Researcher: A glutamine near the target's C-terminus stands out at this site, because the nanobody's framework, CDR1 and CDR2 all meet on it. The target is a GIY-YIG domain-containing protein, or one domain of it: MYFVYLLGCKDGSIYTGITNDLKQRLNRHKKGKGGNYTRAKGAEKILYTEQHANRSSALKREAEIKRLTRQKKLDLIQSSA

The starting nanobody is: QVQLQESGGGLVQAGGSLRLSCAASGSIFDILLMGWYRQAPGKEREQVAGIIYRLGPSYADSVKGRFTISRDNDTVYLQMNSLKPEDTAVYYCAARTFYDISTGSRRDYWGQGTQVTVSS

In silico complex, binder last:
């Protein structure tokens, strides 16, 4: 089971990632071990998640979401599940 | 448990203005977004405007420049200017919690709705 997620940062930026363990991944982001981007921006809260059966499906979806404009990401966060 | 109560709807002529209010009560400590949705007869409910934690306000293209969302503590407002007949709908206030990181789940709360009617 994989998750595609949007992570809100302290400066208002939105990070897109995938993981098989949301709690572990968020903890790594908050400790500055989630990569240079979120370390520089200050990871705070998960804004959105999607479940995917496998890593391949999650990676494809992650790439799609990364191409979205900020407004489209905000639309996704506000959408009905 | 969160309860939402809308007010401020009514009948207005095209070009007019209305201000909707949404008062939240209950345990509201972990809200990701508060916002407004609308549903016209025979149509699907659509997002109008929202205030998302740290991300600021967001608007549907159809209302951008005419509607302004704002928040004061536990009350969210929607200022609707330059109203058009196509804005006629029931307007719902909504709140969504942050996701529970262990399950990826969240909760949505909805108000009862307030009617806005714009005559030509």
């Amino acid at each position: 089971m994989y998750f595609v997620y949007l992570l809100g940062c302290k400066d208002g930026s939105i990070y897109t990632g995938i993981t098989n363990d949301l709690k572990q991944r968020l903890n790594r982001h908050k400790k500055g071990k989630g990569g240079n981007y979120t370390r520089a921006k200050g990871a705070e809260k998960i804004l959105y998640t999607e479940q995917h059966a496998n890593r391949s499906s999650a990676l494809k979806r992650e790439a799609e979401i990364k191409r979205l404009t900020r407004q489209k990401k905000l639309d996704l966060i506000q959408s009905s599940a | 448990q969160v309860q939402l109560q809308e007010s401020g709807g009514g009948l207005v002529q095209a070009g007019g203005s209305l201000r909707l209010s949404c008062a939240a009560s209950g345990s509201i400590f972990d809200i990701l977004l508060m916002g407004w949705y609308r549903q016209a007869p025979g149509k699907e409910r659509e997002q109008v405007a929202g205030i998302i934690y740290r991300l600021g306000p967001s608007y549907a293209d159809s209302v951008k420049g005419r509607f302004t969302i704002s928040r004061d503590n536990d009350t969210v407002y929607l200022q609707m200017n330059s109203l058009k007949p196509e804005d006629t709908a029931v307007y719902y206030c909504a709140a969504r919690t942050f996701y529970d990181i262990s399950t990826g789940s969240r909760r949505d709360y909805w108000g009862q709705g307030t009617q806005v009617t714009v005559s030509s």

How do the two fit together?

Modeller: Every structure and binding outcome here is a computed prediction, with no experimental measurement behind it. Numbering runs sequentially along each chain, not by an antibody scheme. Your glutamine is target Q78, on a helix with L74 and I77. The binder's CDR2 also reaches target E44, while CDR3 lies over target K45, L47 and T49 and extends to K23 and L26. Each step starts from the incumbent, the best design so far.

Researcher: Does I to V at binder position 101 weaken or strengthen the association?

Modeller: It is predicted to strengthen it, so V101 joins the incumbent. The CDR3 isoleucine rests against target K23 and L26, and valine adds L22. The shorter side chain may settle more closely against that helix.

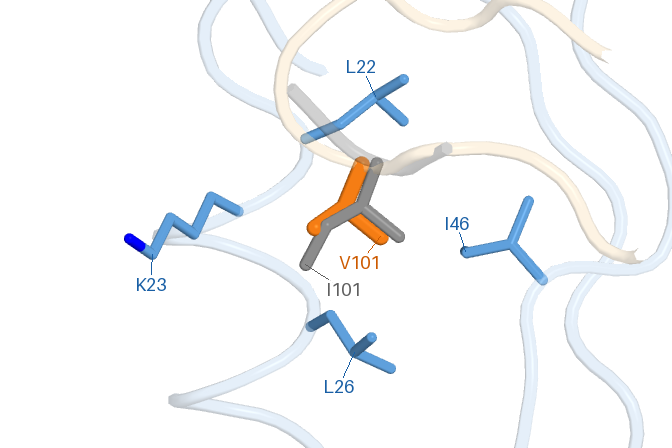
I to V at position 101, with the old side chain gray, the new one orange, and target L22, K23, L26 and I46 blue. Each close-up shows one of several predicted models, with close polar atoms joined by dashes; the discussion ignores those that don't recur across predictions.

Researcher: What happens to binding with L to Y at position 55?

Modeller: Predicted binding stays about level, and L55 remains. This CDR2 leucine touches target G12, I14 and L74. Tyrosine covers target G8, G12 and L47 and hydrogen-bonds to E44, while its backbone bonds to target R70. Losses elsewhere, including binder Q47's bond to target Q78, may offset the gains.

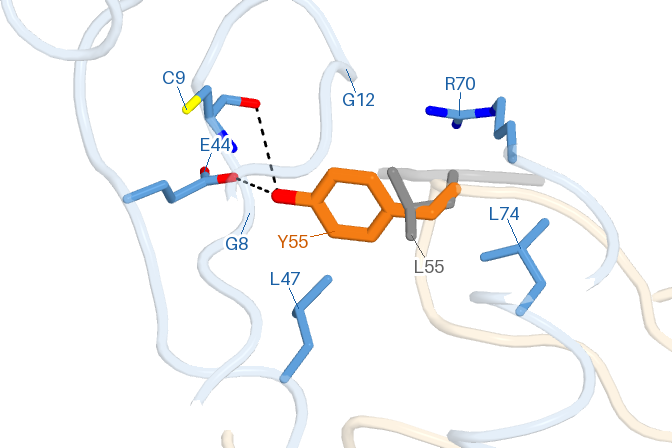
L to Y at position 55, with target G8, G12, E44, L47, R70 and L74.

Researcher: What affinity change is expected from L to Y at position 33 with R to G at position 54?

Modeller: A predicted decrease, so neither is kept. In CDR1, L33 sits against target I77 and Q78, and in CDR2, R54 forms a salt bridge with target E44. The variant has no reliable placement, so crowding and lost charge pairing are only possible explanations.

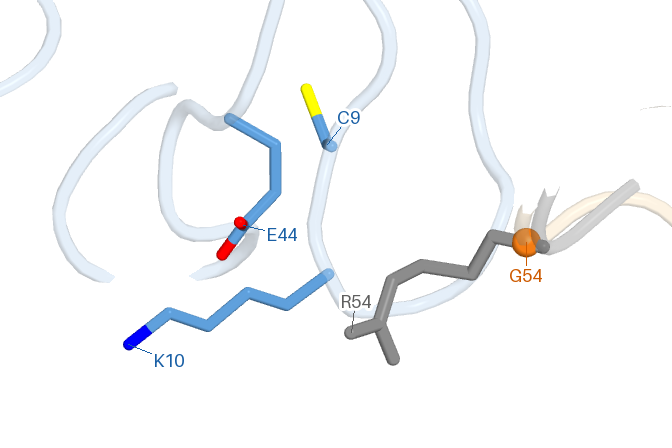
R to G at position 54, with target C9, K10 and E44.

Researcher: Does R to N at position 54 with F to Y at position 98 loosen or tighten the complex?

Modeller: It loosens it in the prediction, and the incumbent stands. Neutral asparagine cannot reproduce the salt bridge to target E44, and tyrosine adds a hydroxyl to the CDR3 ring lying on target K45. The new arrangement is too uncertain to blame either.

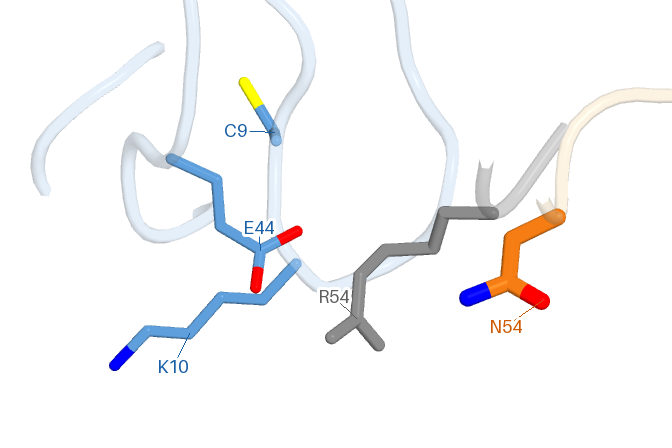
R to N at position 54, with target C9, K10 and E44.

Researcher: Suppose the mutation is R to K at position 54. What happens to binding?

Modeller: Computed binding increases, and K54 is carried forward. Lysine keeps the salt bridge to target E44 but gives up arginine's packing against target K10 and E44. A slimmer positive group may fit more easily, though the contacts alone don't explain the gain.

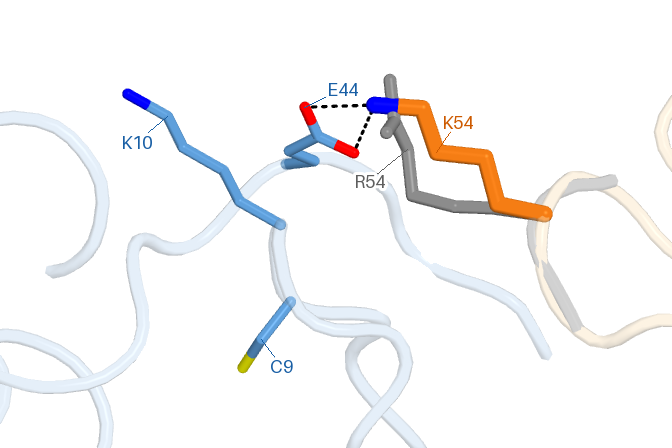
R to K at position 54, with target C9, K10 and E44.

Researcher: How should affinity change with S to T at position 58 and F to M at position 98?

Modeller: A decrease is expected, so both are dropped. In CDR2, S58 hydrogen-bonds to target Q71 and Q78, whereas threonine keeps only the Q78 bond. Binder G50 also loses its backbone bond to target Q78. Methionine still touches target K45, but without a flat ring. Either mutation could be responsible.

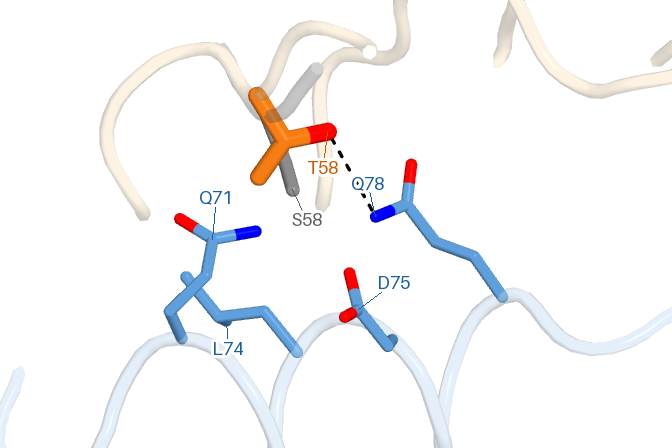
S to T at position 58, with target Q71, L74, D75 and Q78.

Researcher: Does F to Y at position 98 alone weaken or strengthen the association?

Modeller: It weakens the modelled association, so F98 stays. Tyrosine reaches target L47 as well as K45, but hydrogen bonds from binder Y53 to target E44 and from binder S58 to target Q78 disappear. Those losses may outweigh the added contacts.

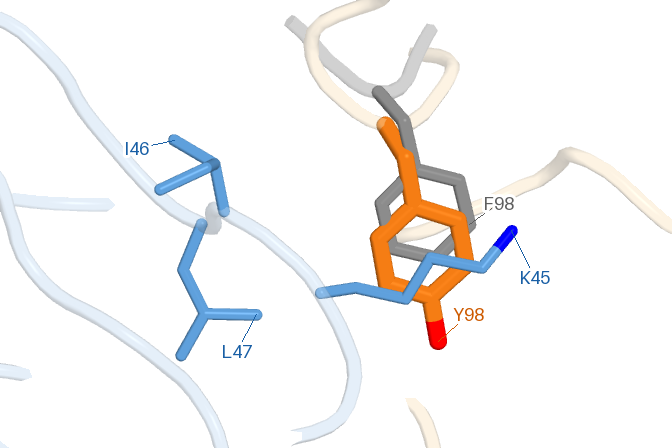
F to Y at position 98, with target K45, I46 and L47.

Researcher: What happens with Y to S at position 53, K to R at position 54 and F to Y at position 98?

Modeller: Predicted binding decreases, and none is kept. In CDR2, Y53 bonds to target E44 and leans on K45, while serine makes no lasting contact. R54 preserves the salt bridge, and Y98 again adds target L47. Losing the ring at 53 may contribute, but its effect isn't isolated.

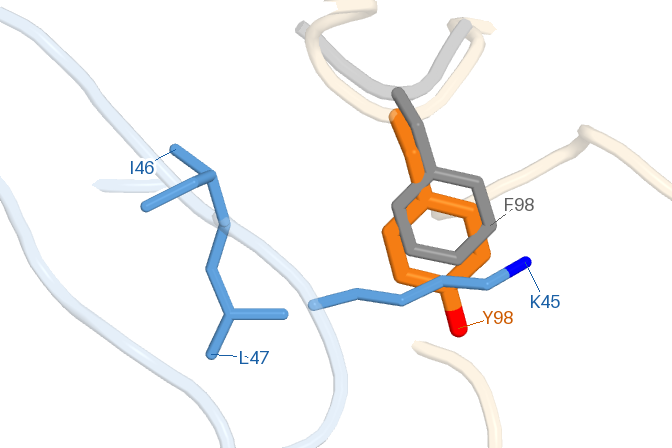
F to Y at position 98, beside target K45, I46 and L47.

Researcher: What is the expected affinity change for Y to S at position 53 with V to I at position 101?

Modeller: A large predicted decrease, leaving the incumbent in place. The pair removes the tyrosine touching target E44 and K45 and undoes the favorable valine beside target L22 and K23. Both patches may suffer, but there is no dependable bound structure to inspect.

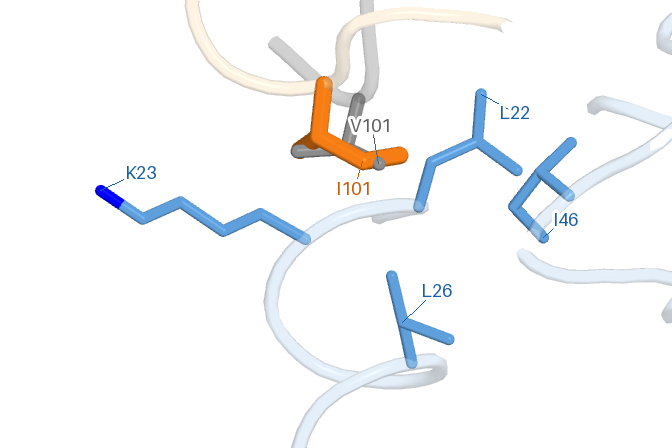
V to I at position 101, with target L22, K23, L26 and I46.

Researcher: Do L to Y at position 55, P to T at position 57 and F to Y at position 98 together weaken or strengthen the association?

Modeller: They are predicted to strengthen it, and all three enter the incumbent. Y55 trades target L74 for G8 and L47, and its backbone bonds to target R70. T57 makes a backbone bond to target Q71, where proline had no stable contact. Y98 adds target L47, and binder K54 gains a bond to the backbone of target K10. Neither tyrosine helps alone, so the mutations may cooperate, or replacing the rigid proline may itself help CDR2 settle.

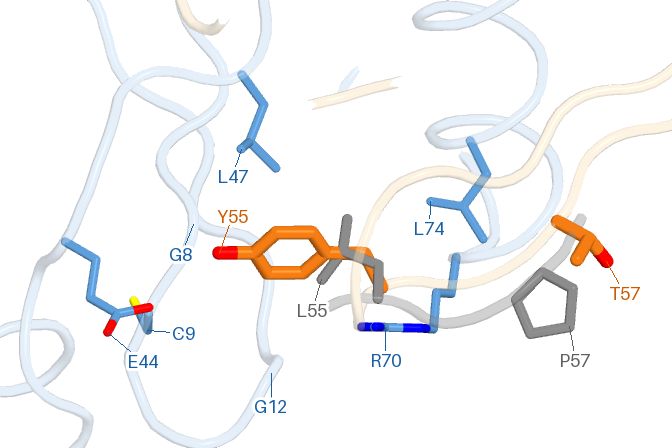
L to Y at position 55 and P to T at position 57, with target G8, G12, L47, R70 and L74.

Researcher: What does D to Q at position 108 do to binding?

Modeller: Modelled binding stays about the same, so D108 remains. The CDR3 aspartate has no persistent target partner, and glutamine only grazes target A81.

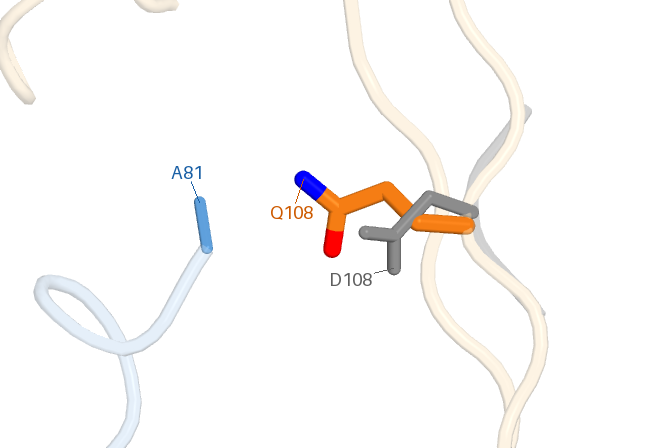
D to Q at position 108, with target A81.

Researcher: What affinity change is expected from Y to L at position 55?

Modeller: A large computed decrease, so Y55 stays. Leucine keeps the backbone bond to target R70 but exchanges target G8 and I14 for L74. Binder K54 also loses its links to target K10 and E44. The ring may brace its neighbor in this version of the loop, although the two residues perform alike in the earlier background.

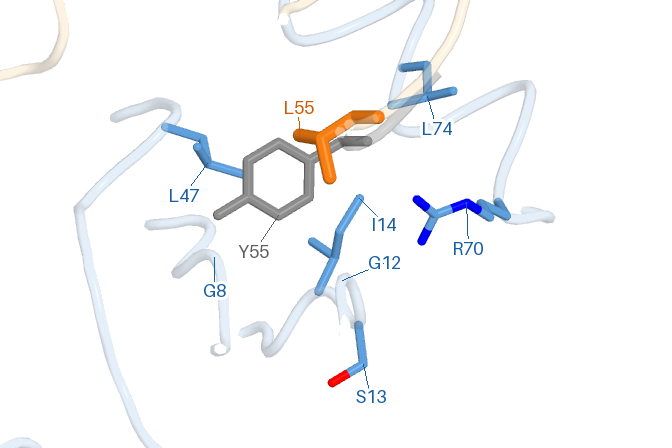
Y to L at position 55, with target G8, G12, I14, L47, R70 and L74.

Researcher: Does T to H at position 57 weaken or strengthen the association?

Modeller: Neither, by the prediction, and T57 is retained. Both residues bond to target Q71 through their backbone, which probably explains why this side-chain swap matters little.

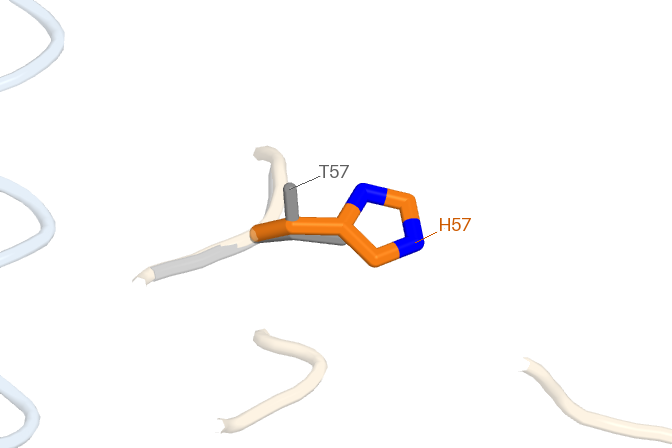
T to H at position 57, with no target residue near enough to show.

Researcher: What happens to binding if we introduce G to L at position 56?

Modeller: Predicted binding falls sharply, so G56 stays. This CDR2 glycine just brushes target L74, and the leucine variant cannot be placed with any certainty. The loop may need glycine's backbone freedom, or lack room for a side chain.

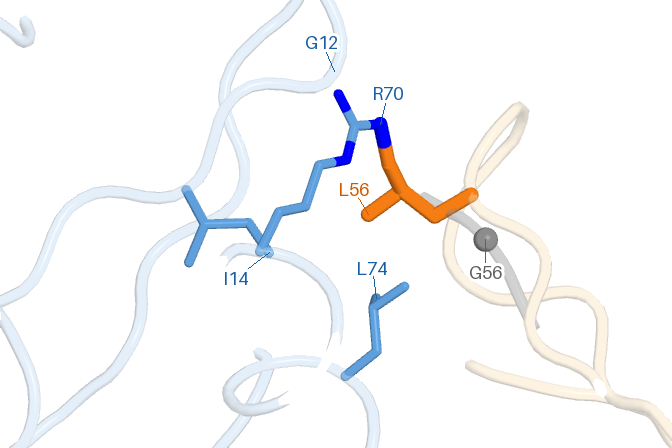
G to L at position 56, with target G12, I14, R70 and L74.

Researcher: How should affinity respond to K to S at position 54, Y to L at position 55 and R to A at position 96?

Modeller: A large decrease is expected, and all are discarded. Serine loses lysine's bonds to target K10 and E44, and leucine loses target G8 and I14. In CDR3, alanine gives up arginine's hydrogen bonds to target S80 and the I77 backbone. The mutation at 55 is very costly alone, so the others' share is unclear.

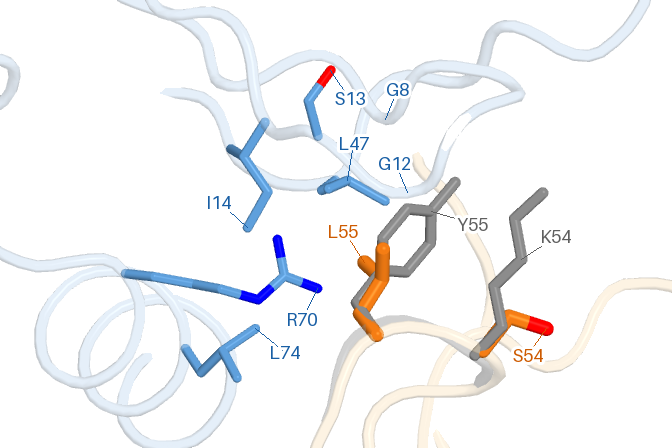
Y to L at position 55 and K to S at position 54, with target G8, G12, I14, L47 and R70.

Researcher: Does Y to N at position 53 with R to F at position 96 loosen or tighten the complex?

Modeller: It tightens it in the prediction, giving a new incumbent. By now Y53 has no regular target contact, and asparagine has none either. F96 replaces arginine's hydrogen bonds with packing against target A81. A nonpolar ring may suit the target's tail, but neither mutation can take the credit alone.

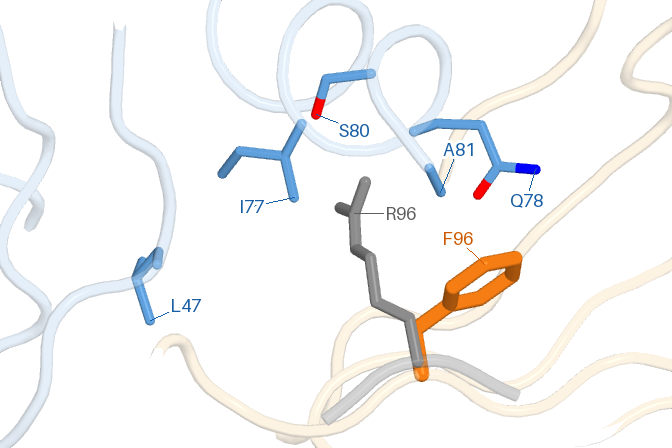
R to F at position 96, with target I77, Q78, S80 and A81.

Researcher: What happens with T to D at position 57 and S to H at position 58?

Modeller: Computed binding decreases, so neither is adopted. Aspartate loses the backbone bond to target Q71. Histidine keeps serine's bond to target D75 and adds one to Q78, but framework Y37 and Q47 lose bonds to target Q78 and S79, respectively. Extra bulk or the new charge may shift the binder along this helix.

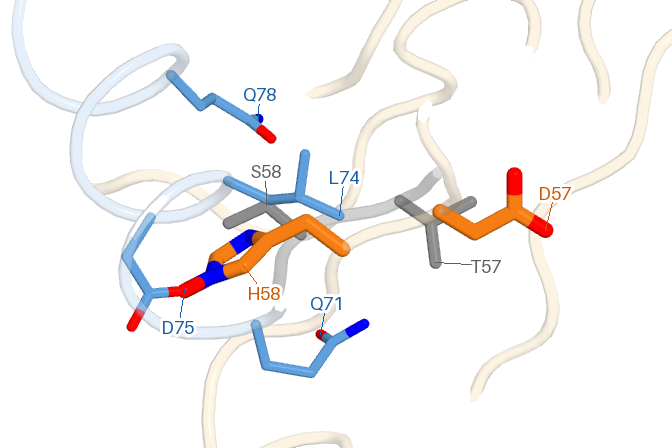
S to H at position 58 and T to D at position 57, with target Q71, L74, D75 and Q78.

Researcher: What is the expected affinity change for L to V at position 33 with D to Q at position 108?

Modeller: A predicted increase, and both are carried forward. Valine keeps leucine's contacts with target I77 and Q78, while Q108, unlike aspartate, bonds to the backbone of target S80. Binder L32 and Y37 gain packing nearby, though some framework hydrogen bonds go. Q108 alone is neutral in an earlier incumbent, so its new bond may depend on the changed surroundings.

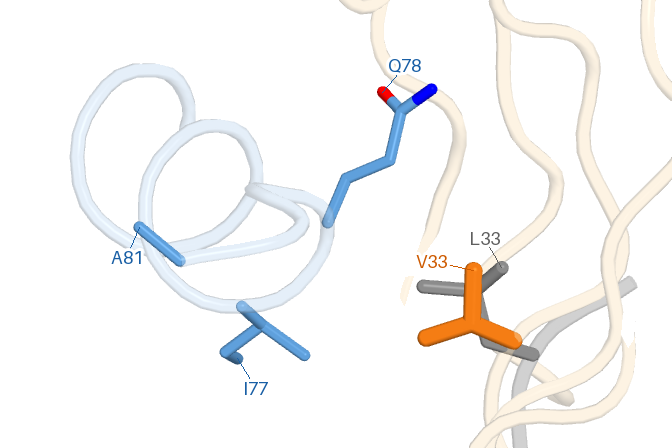
L to V at position 33, with target I77, Q78 and A81.

Researcher: Does R to W at position 106 weaken or strengthen the association?

Modeller: It is predicted to weaken it, so R106 stays. This CDR3 arginine bonds to the backbone of target I77 and S79, whereas tryptophan lies against target L47, Y48 and T49. Binder L32, V33 and Y37 lose packing around target I77 and Q78. Holding the helix end seems worth more than covering the strand.

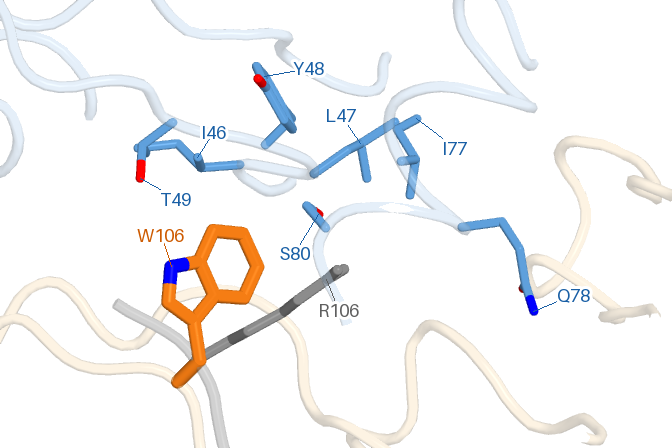
R to W at position 106, with target L47, Y48, T49, I77 and Q78.

Researcher: Which design comes out best overall?

Modeller: The one carrying V33, N53, K54, Y55, T57, F96, Y98, V101 and Q108. It is predicted to bind far better than the start, with a confidently modelled interface. Its sequence is: QVQLQESGGGLVQAGGSLRLSCAASGSIFDILVMGWYRQAPGKEREQVAGIINKYGTSYADSVKGRFTISRDNDTVYLQMNSLKPEDTAVYYCAAFTYYDVSTGSRRQYWGQGTQVTVSS

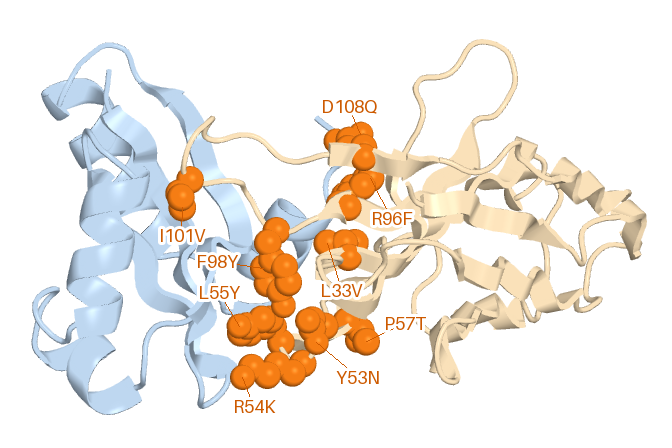
The whole final complex, with the target pale blue, the binder pale orange and side chains that differ from the start as orange spheres.

Researcher: What does this target want from a binder?

Modeller: In CDR2, the predictions favor lysine at 54 opposite target E44 and, alongside T57 and Y98, tyrosine at 55 over target G8, G12 and L47. They also favor glycine at 56, a backbone bond from 57 to target Q71, and a small serine at 58 beside target D75 and Q78.

Around target I77 to S80, the preferred design combines nonpolar V33 and F96 with hydrogen bonds from Y37, Q47, R106 and Q108, though V33, F96 and Q108 have support only from combined mutations. Aromatic residues at binder 98 and 99 cover the target strand from K45 to T49, and a compact valine at 101 suits target L22, K23 and L26.

The predictions argue against leucine at 56, tryptophan at 106, and returning to leucine at 55 in the remodelled loop. Combinations that remove the positive charge at 54 or enlarge 33 or 58 also fare poorly. Added contacts are a weak guide unless the neighboring ones are weighed too.